User: The target is an ABM domain-containing protein: MSEQIRLVILITTLPGRGHEQIAAFERLAPTVRAEEGCLRYDLHQVAGDPDRFVLIEQWAGRQALDAHDAAPHMVEADAANKAFRAGPAEVIRLAADPVA

The starting antibody Fv, numbered sequentially along each chain (H: heavy, L: light, target residues unprefixed), is: VH: QVQLQQWGAGLLKPSETLSLTCAVYGGSFARKYWSWIRQPPGKGLEWIGEINQFGWANYNPSLKSRVTMSVDTSKNQFSLKVSSVTAADTAVYFCARRKVYYDPLDVWGKGTTVTVSS VL: QSVLTQPPSASGTPGQRVSISCSGSSSNIGSNLVWWYQQLPGTAPKLLIFDNNERPSGVPDRFSGSKSGTSASLAISGLRSEDEADYYCAAKDNSLNAVVFGTGTKVTVL

The predicted pose of the binder on its target:
């Protein structure tokens, strides 16, 4: 039985290109949310900075996250996103339980 | 099963550039971190750096000024160059893979012995 | 210079338990998952423990890992002659933005 995995992904776009991140997410999210074991997949724009984003992910376990990372739609999204991203996203793995 | 096959020149003179290549078989090249690690004779492991399929690289700060990594996605290969070598760069060099940013180095090449003459 | 410190050697007789410490800091072990590697003579390192205490498929359950604060430990129970190898801890270091390895521990089976 796998413990749930919670991720925070920090994304920065090239200056003035944040709207492309939003459009790319809107196209991708229905497919990711339909993946087995996807519990949460939500993009937030940083208030006051249109070129910075936080992606919140939650997965039922390691097997689900591994399948997601290998999925063809994620490979395609990464290739397309390179055009407007300032660099690789920062990935933060959270403890399974929120602090009470 | 993912396998890594590595090659390159094993004997160098001081001031030359070390050049190594690693080919990836049996798995996806995309969405991985491709790494180089070295081990001087009788000593421990030293991480050199990693690179993704887009050429975005991250290097060990102590080596950053002399190290360049590159990718050739059409061949599923990644490469290491270390400029201005000295005897201190004599080591076995390994290529390896991390699946994602927080994952371990889970697949390793067999190593290439590089000797820099004195 | 290594950021993670291990004892240079450890030994035991067959059947004994051997523990290997790995001492780091808040920027590496304190904030990140710990990995352990086994390196048999003349071979590449092999992933032995990941995510502090998880074993890859094929690694016997006599290998176990733990983490407390800025330190980690690998335990080998039921020591066998084939366990004679070098062992390395590893983790991401946030301040260096790099993977760091421990100094390595040579385990000898007496």

Expert: Every structure and binding effect described here is computed, not measured.

User: The first candidate is H:R31H. The arginine forms salt bridges with D69 and D78, hydrogen-bonds to the D69 backbone and lies against M74 and V75. Does the change tighten or loosen the modelled complex?

Expert: It loosens the modelled complex greatly, and no reliable arrangement emerges. Histidine, shorter and mostly neutral, probably cannot span the two aspartates.

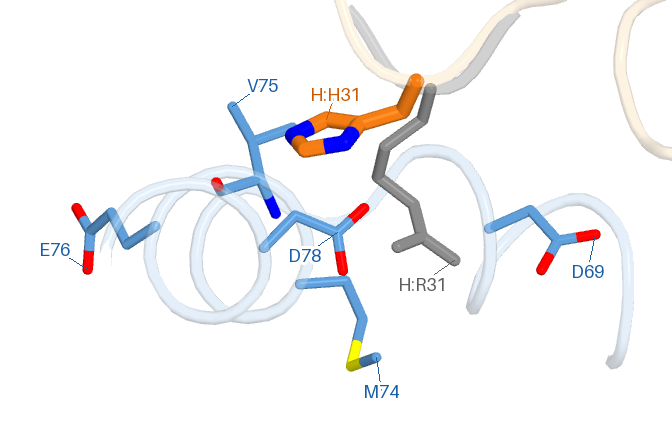
H:R31H is overlaid on the parent's pose near D69 and D78, with the old side chain gray, the new one orange and target residues blue. The close-ups each come from a single predicted structure, whose polar contacts are dashed; the text goes by what most predictions agree on, which may be fewer bonds.

User: H:V100 rests on D69. If H:V100I were the only difference, would binding stay the same?

Expert: No, predicted binding rises sharply, and this becomes the parent sequence. Isoleucine only grazes D69 and V91, but H:Y101 gains contact with L7, L65 and D69, while H:Y102 leaves L7 and H:D103 no longer sits near the like-charged D66. The extra bulk may help by resettling the CDR-H3 loop.

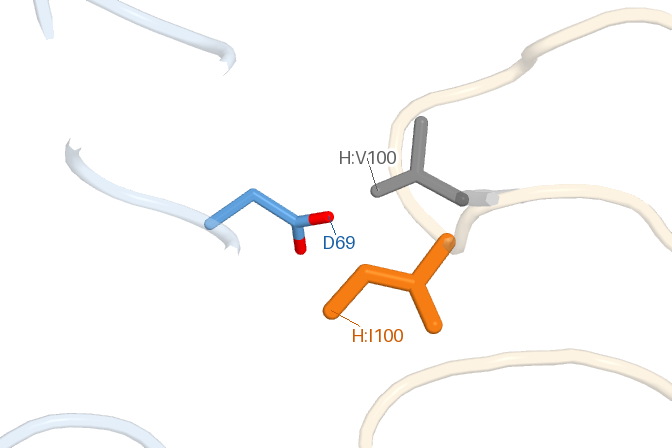
H:V100I is shown beside D69.

User: H:A30 touches V75, and H:K99 pairs with D66. Is H:A30G/H:K99R a gain or a loss?

Expert: A large predicted loss. Glycine gives up V75, and arginine keeps the D66 salt bridge but approaches the positive R62. H:F54 adds a backbone hydrogen bond to K82. Lost packing, a floppier loop or repulsion could each be responsible.

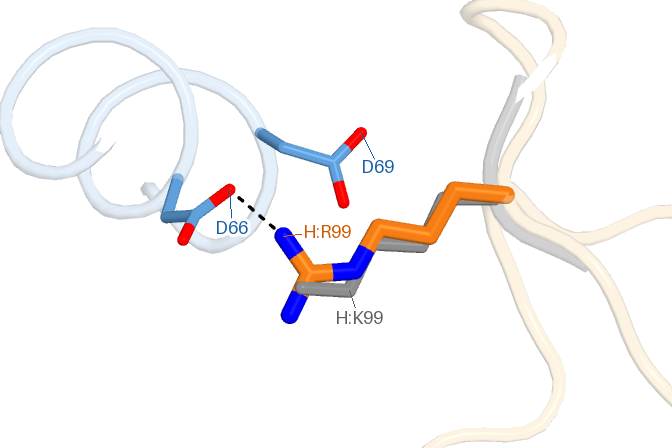
H:K99R is shown with D66 and D69.

User: H:F54, in CDR-H2, lies against the helix residues D78, A79 and K82. Does H:F54M bind more tightly or more loosely than the parent sequence?

Expert: Far more loosely, by prediction. Methionine keeps D78 and K82 but misses A79. A flexible chain probably covers this helix less well than a flat ring, and forms no hydrogen bonds to compensate.

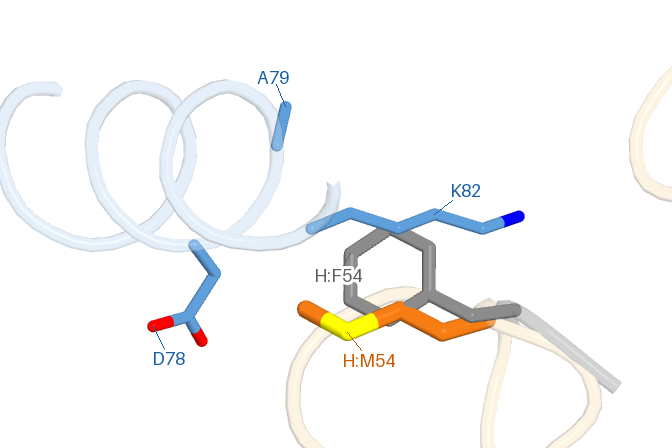
H:F54M is shown with D78, A79 and K82.

User: H:A30 contacts V75, H:W56 covers K82, G87 and P88, and H:Y102 meets V91 and I92. After H:A30I/H:W56I/H:Y102M, does the antibody attach better?

Expert: No, it is predicted to attach much less well, with no dependable placement. Removing two broad aromatic surfaces is a plausible cause, though no single change can be blamed.

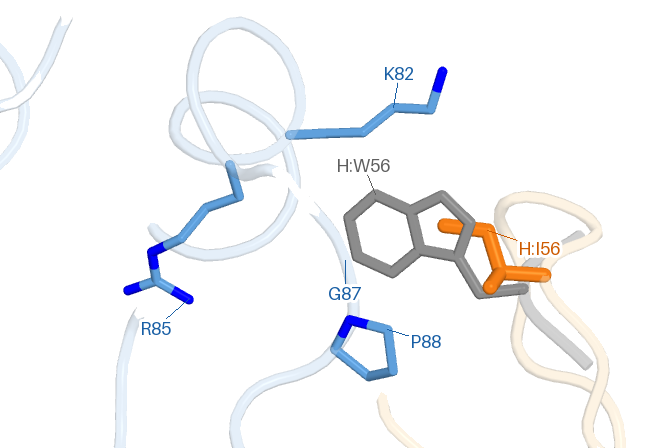
H:W56I is overlaid on the parent's pose near K82, R85, G87 and P88.

User: Assume H:K99R/L:V99T is introduced. H:K99 pairs with D66, while L:V99 in CDR-L3 has no stable target contact. Is binding predicted to drop?

Expert: No, it is predicted to rise, and both changes join the parent sequence. Arginine again bridges to D66 near R62, and threonine makes no lasting contact, so the contacts do not explain the gain. The result does cast suspicion on H:A30G in the earlier pairing.

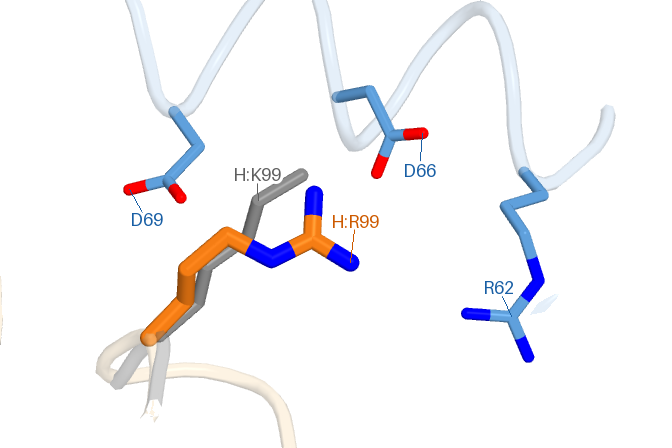
H:K99R is shown with R62, D66 and D69.

User: H:A30 brushes V75, H:R31 bridges D69 and D78, and H:F54 covers D78, A79 and K82. Does H:A30Y/H:R31H/H:F54G tighten or loosen the complex?

Expert: The modelled complex loosens greatly, and its geometry is uncertain. H:R31H is already damaging alone. Removing the ring at H:54 and adding bulk at H:30 may compound that.

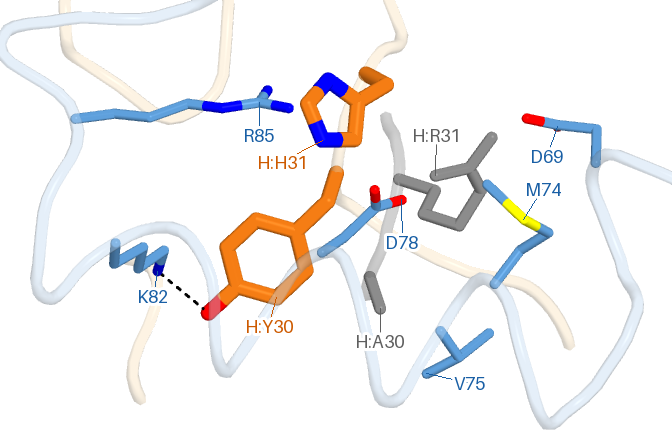
H:R31H and H:A30Y are shown with D69, M74, V75 and D78.

User: H:I100 grazes D69 and V91. H:Y101 sits among L7, L65, D69 and V91 and hydrogen-bonds to the target's H68. With H:I100P/H:Y101F, would binding stay the same?

Expert: No, computed binding falls steeply. Proline rests on D69, phenylalanine keeps the other contacts but loses H68, and H:Y102 loses a hydrogen bond to D66. The missing hydroxyl, proline's constraint on the backbone, or both may be the cause.

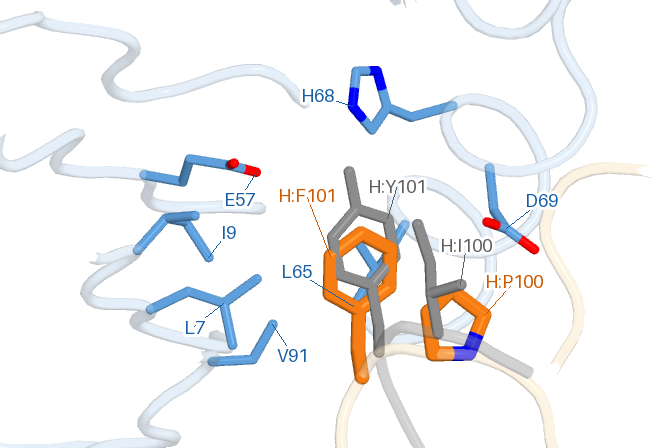
H:I100P/H:Y101F is shown with target residues L7, L65, H68, D69 and V91.

User: H:A30 skims V75, H:R31 holds both aspartates, and the framework residue L:F50 leans on R62. Is H:A30F/H:R31N/L:F50Y a gain or a loss?

Expert: A heavy loss in the model, leaving no trustworthy structure. Short, neutral asparagine cannot reproduce arginine's salt bridges, which seems the likeliest cause, although the other changes may contribute.

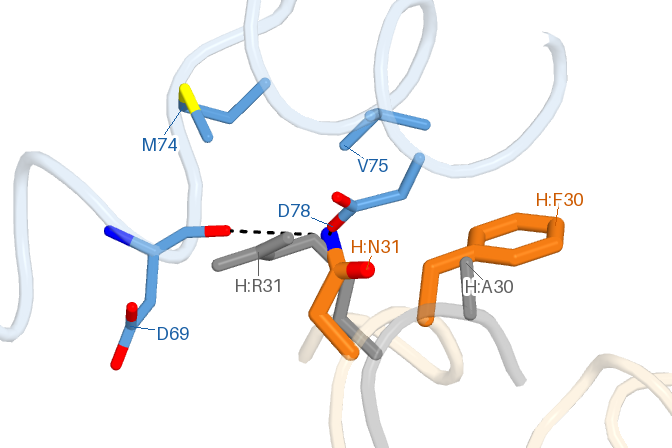
H:R31N and H:A30F are shown with D69, M74, V75 and D78.

User: H:I100 lightly touches D69 and V91, and L:N94 in CDR-L3 has no regular target partner. Does H:I100V/L:N94S bind more tightly or more loosely?

Expert: More loosely, the prediction says. Valine makes the same light contacts and serine gains none, so the contacts offer no explanation. The direction agrees with the earlier advantage of isoleucine over valine.

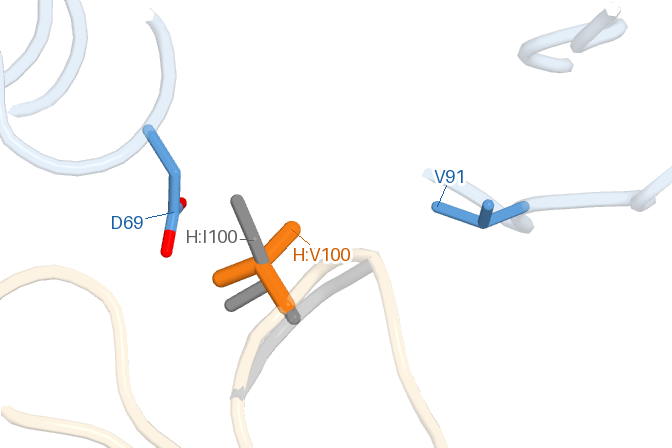
H:I100V is shown with D69 and V91.

User: H:D103, in CDR-H3, now has no consistent contact with the target. After H:D103P, does the antibody attach better?

Expert: Yes, it is predicted to attach better, and the change enters the parent sequence. Proline has no consistent contact either. It may stiffen the loop in a useful shape, or the benefit may come from removing a negative charge near an acidic surface.

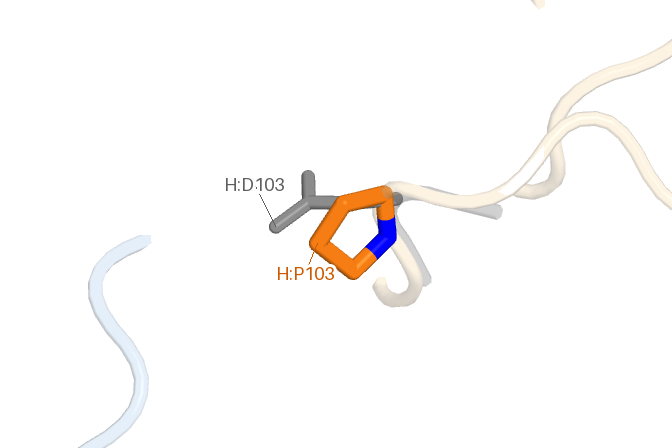
H:D103P is shown, with no target residue close enough to draw.

User: Assume H:S28P/H:I100F/H:P104N is introduced. H:I100 just reaches D69, D78 and V91, while the other two make no stable contact. Is binding predicted to drop?

Expert: No, it is predicted to rise, and all three are carried forward. Phenylalanine settles against A89 and V91. H:Y101 trades V91 for packing and a hydrogen bond with E57, and H:Y102 gains a hydrogen bond to R62. The ring plausibly fills a hydrophobic patch, but H:P28 and H:N104, though still without stable contacts, could contribute through loop shape.

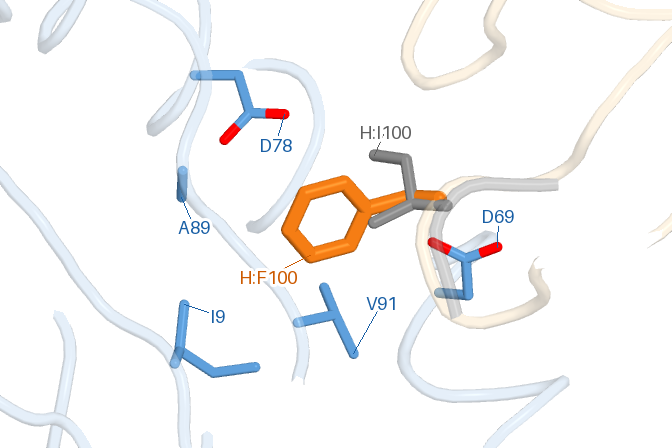
H:I100F is shown with I9, D69, D78, A89 and V91.

User: L:E54, in CDR-L2, only brushes R62. Does L:E54D tighten or loosen the complex?

Expert: Neither; the modelled complex is about as tight, and the parent sequence stays. Aspartate lies against R62 and forms a salt bridge, but H:Y102 loses its hydrogen bond to that arginine. The two effects may cancel.

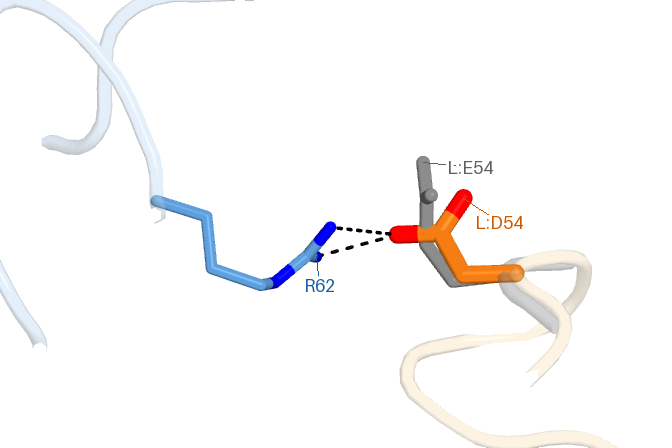
L:E54D is shown beside R62.

User: L:L33, in CDR-L1, rests against R93. With L:L33D alone, would binding stay the same?

Expert: Yes, predicted binding is about level, so the change is not kept. Aspartate forms a salt bridge with R93, L:D51 adds packing there, and H:Y102 shifts its packing from D66 to R62. Charge pairing seems worth about as much as the nonpolar contact it replaces.

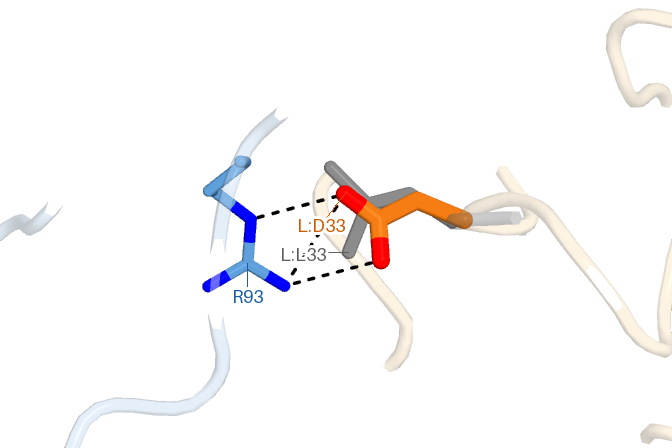
L:L33D is shown beside R93.

User: H:Y101 contacts L7, L65 and D69 and hydrogen-bonds to the target's E57 and H68. L:D51 bridges R62 and R93. Is H:Y101K/L:D51E a gain or a loss?

Expert: A predicted loss. Lysine keeps L7 and L65, reaches V91 and forms salt bridges with E57 and D69, but loses H68. Glutamate keeps both arginines. Contacts also disappear between H:Y33 and P88, H:W56 and R85, and H:F100 and A89. New charge pairs may not make up for the tyrosine's fit, though the longer acid could share the blame.

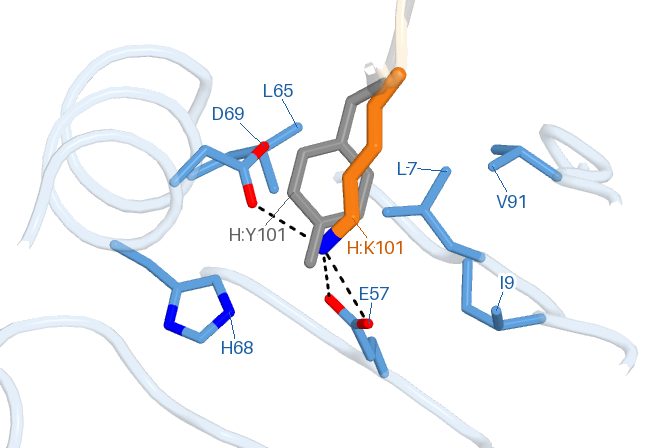
H:Y101K is shown with target residues L7, E57, L65, H68 and D69.

User: H:F54 still covers D78, A79 and K82. Does the H:F54Q candidate bind more tightly or more loosely?

Expert: Neither; it is expected to bind about as well, and phenylalanine stays. Glutamine hydrogen-bonds to D78 and N81, and meets K82 through packing and a backbone hydrogen bond. D78 gains contacts with H:A30, H:Q53 and the H:R31 backbone, while H:R31 loses V75 and its D78 salt bridge. This polar network apparently compensates for the ring in a way methionine cannot.

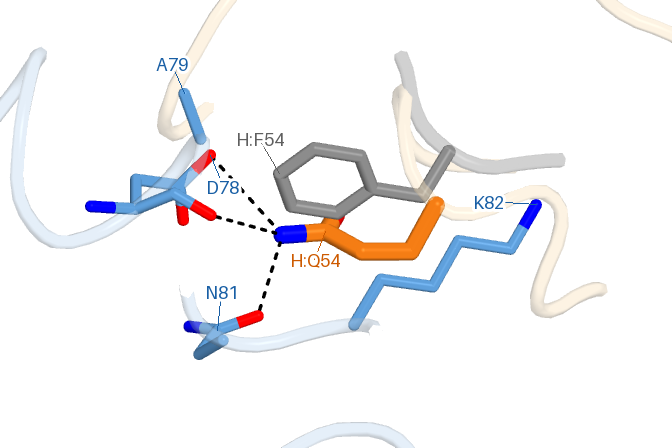
H:F54Q is shown with D78, A79, N81 and K82.

User: Which design is best overall?

Expert: The one carrying H:S28P/H:K99R/H:V100F/H:D103P/H:P104N/L:V99T, which has a confidently modelled interface and is predicted to bind far better than the start: VH: QVQLQQWGAGLLKPSETLSLTCAVYGGPFARKYWSWIRQPPGKGLEWIGEINQFGWANYNPSLKSRVTMSVDTSKNQFSLKVSSVTAADTAVYFCARRRFYYPNLDVWGKGTTVTVSS VL: QSVLTQPPSASGTPGQRVSISCSGSSSNIGSNLVWWYQQLPGTAPKLLIFDNNERPSGVPDRFSGSKSGTSASLAISGLRSEDEADYYCAAKDNSLNATVFGTGTKVTVL

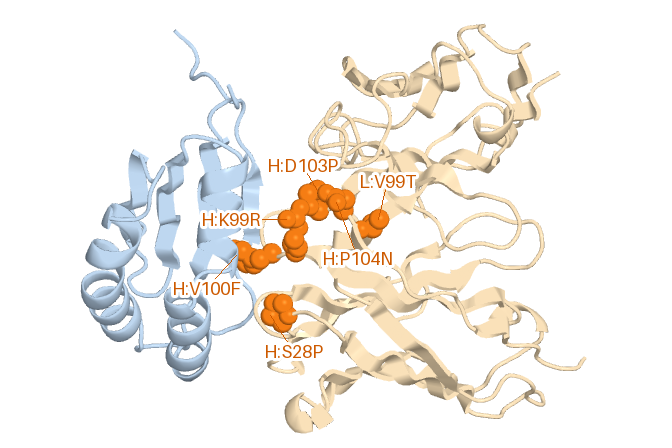
The whole final complex shows the target in pale blue and the binder in pale orange, with side chains that differ from the start as orange spheres.

User: What does this target want from a binder?

Expert: The predictions favor complementary charges: arginine at H:31 spanning D69 and D78, a positive residue at H:99 for D66, and an acid at L:51 for R62 and R93.

They also favor a hydrophobic side chain larger than valine at H:100, near A89 and V91, and tyrosine at H:101, which combines packing against L7 and L65 with hydrogen bonds to the target's E57 and H68. In the best model, H:Y102 bonds to R62 and D66, and H:W56 covers K82 and the loop around P88. H:54 suits either phenylalanine or a hydrogen-bonding glutamine, and proline is preferred to aspartate at H:103 despite making no stable contact.

The predictions disfavor histidine at H:31 and methionine at H:54. Less certainly, because these changes come in groups, they argue against replacing H:A30, removing the aromatics at H:56, H:101 and H:102, or combining proline at H:100 with loss of the H:Y101 hydroxyl. Extra light-chain salt bridges to R62 or R93 bring no predicted gain where they displace existing contacts.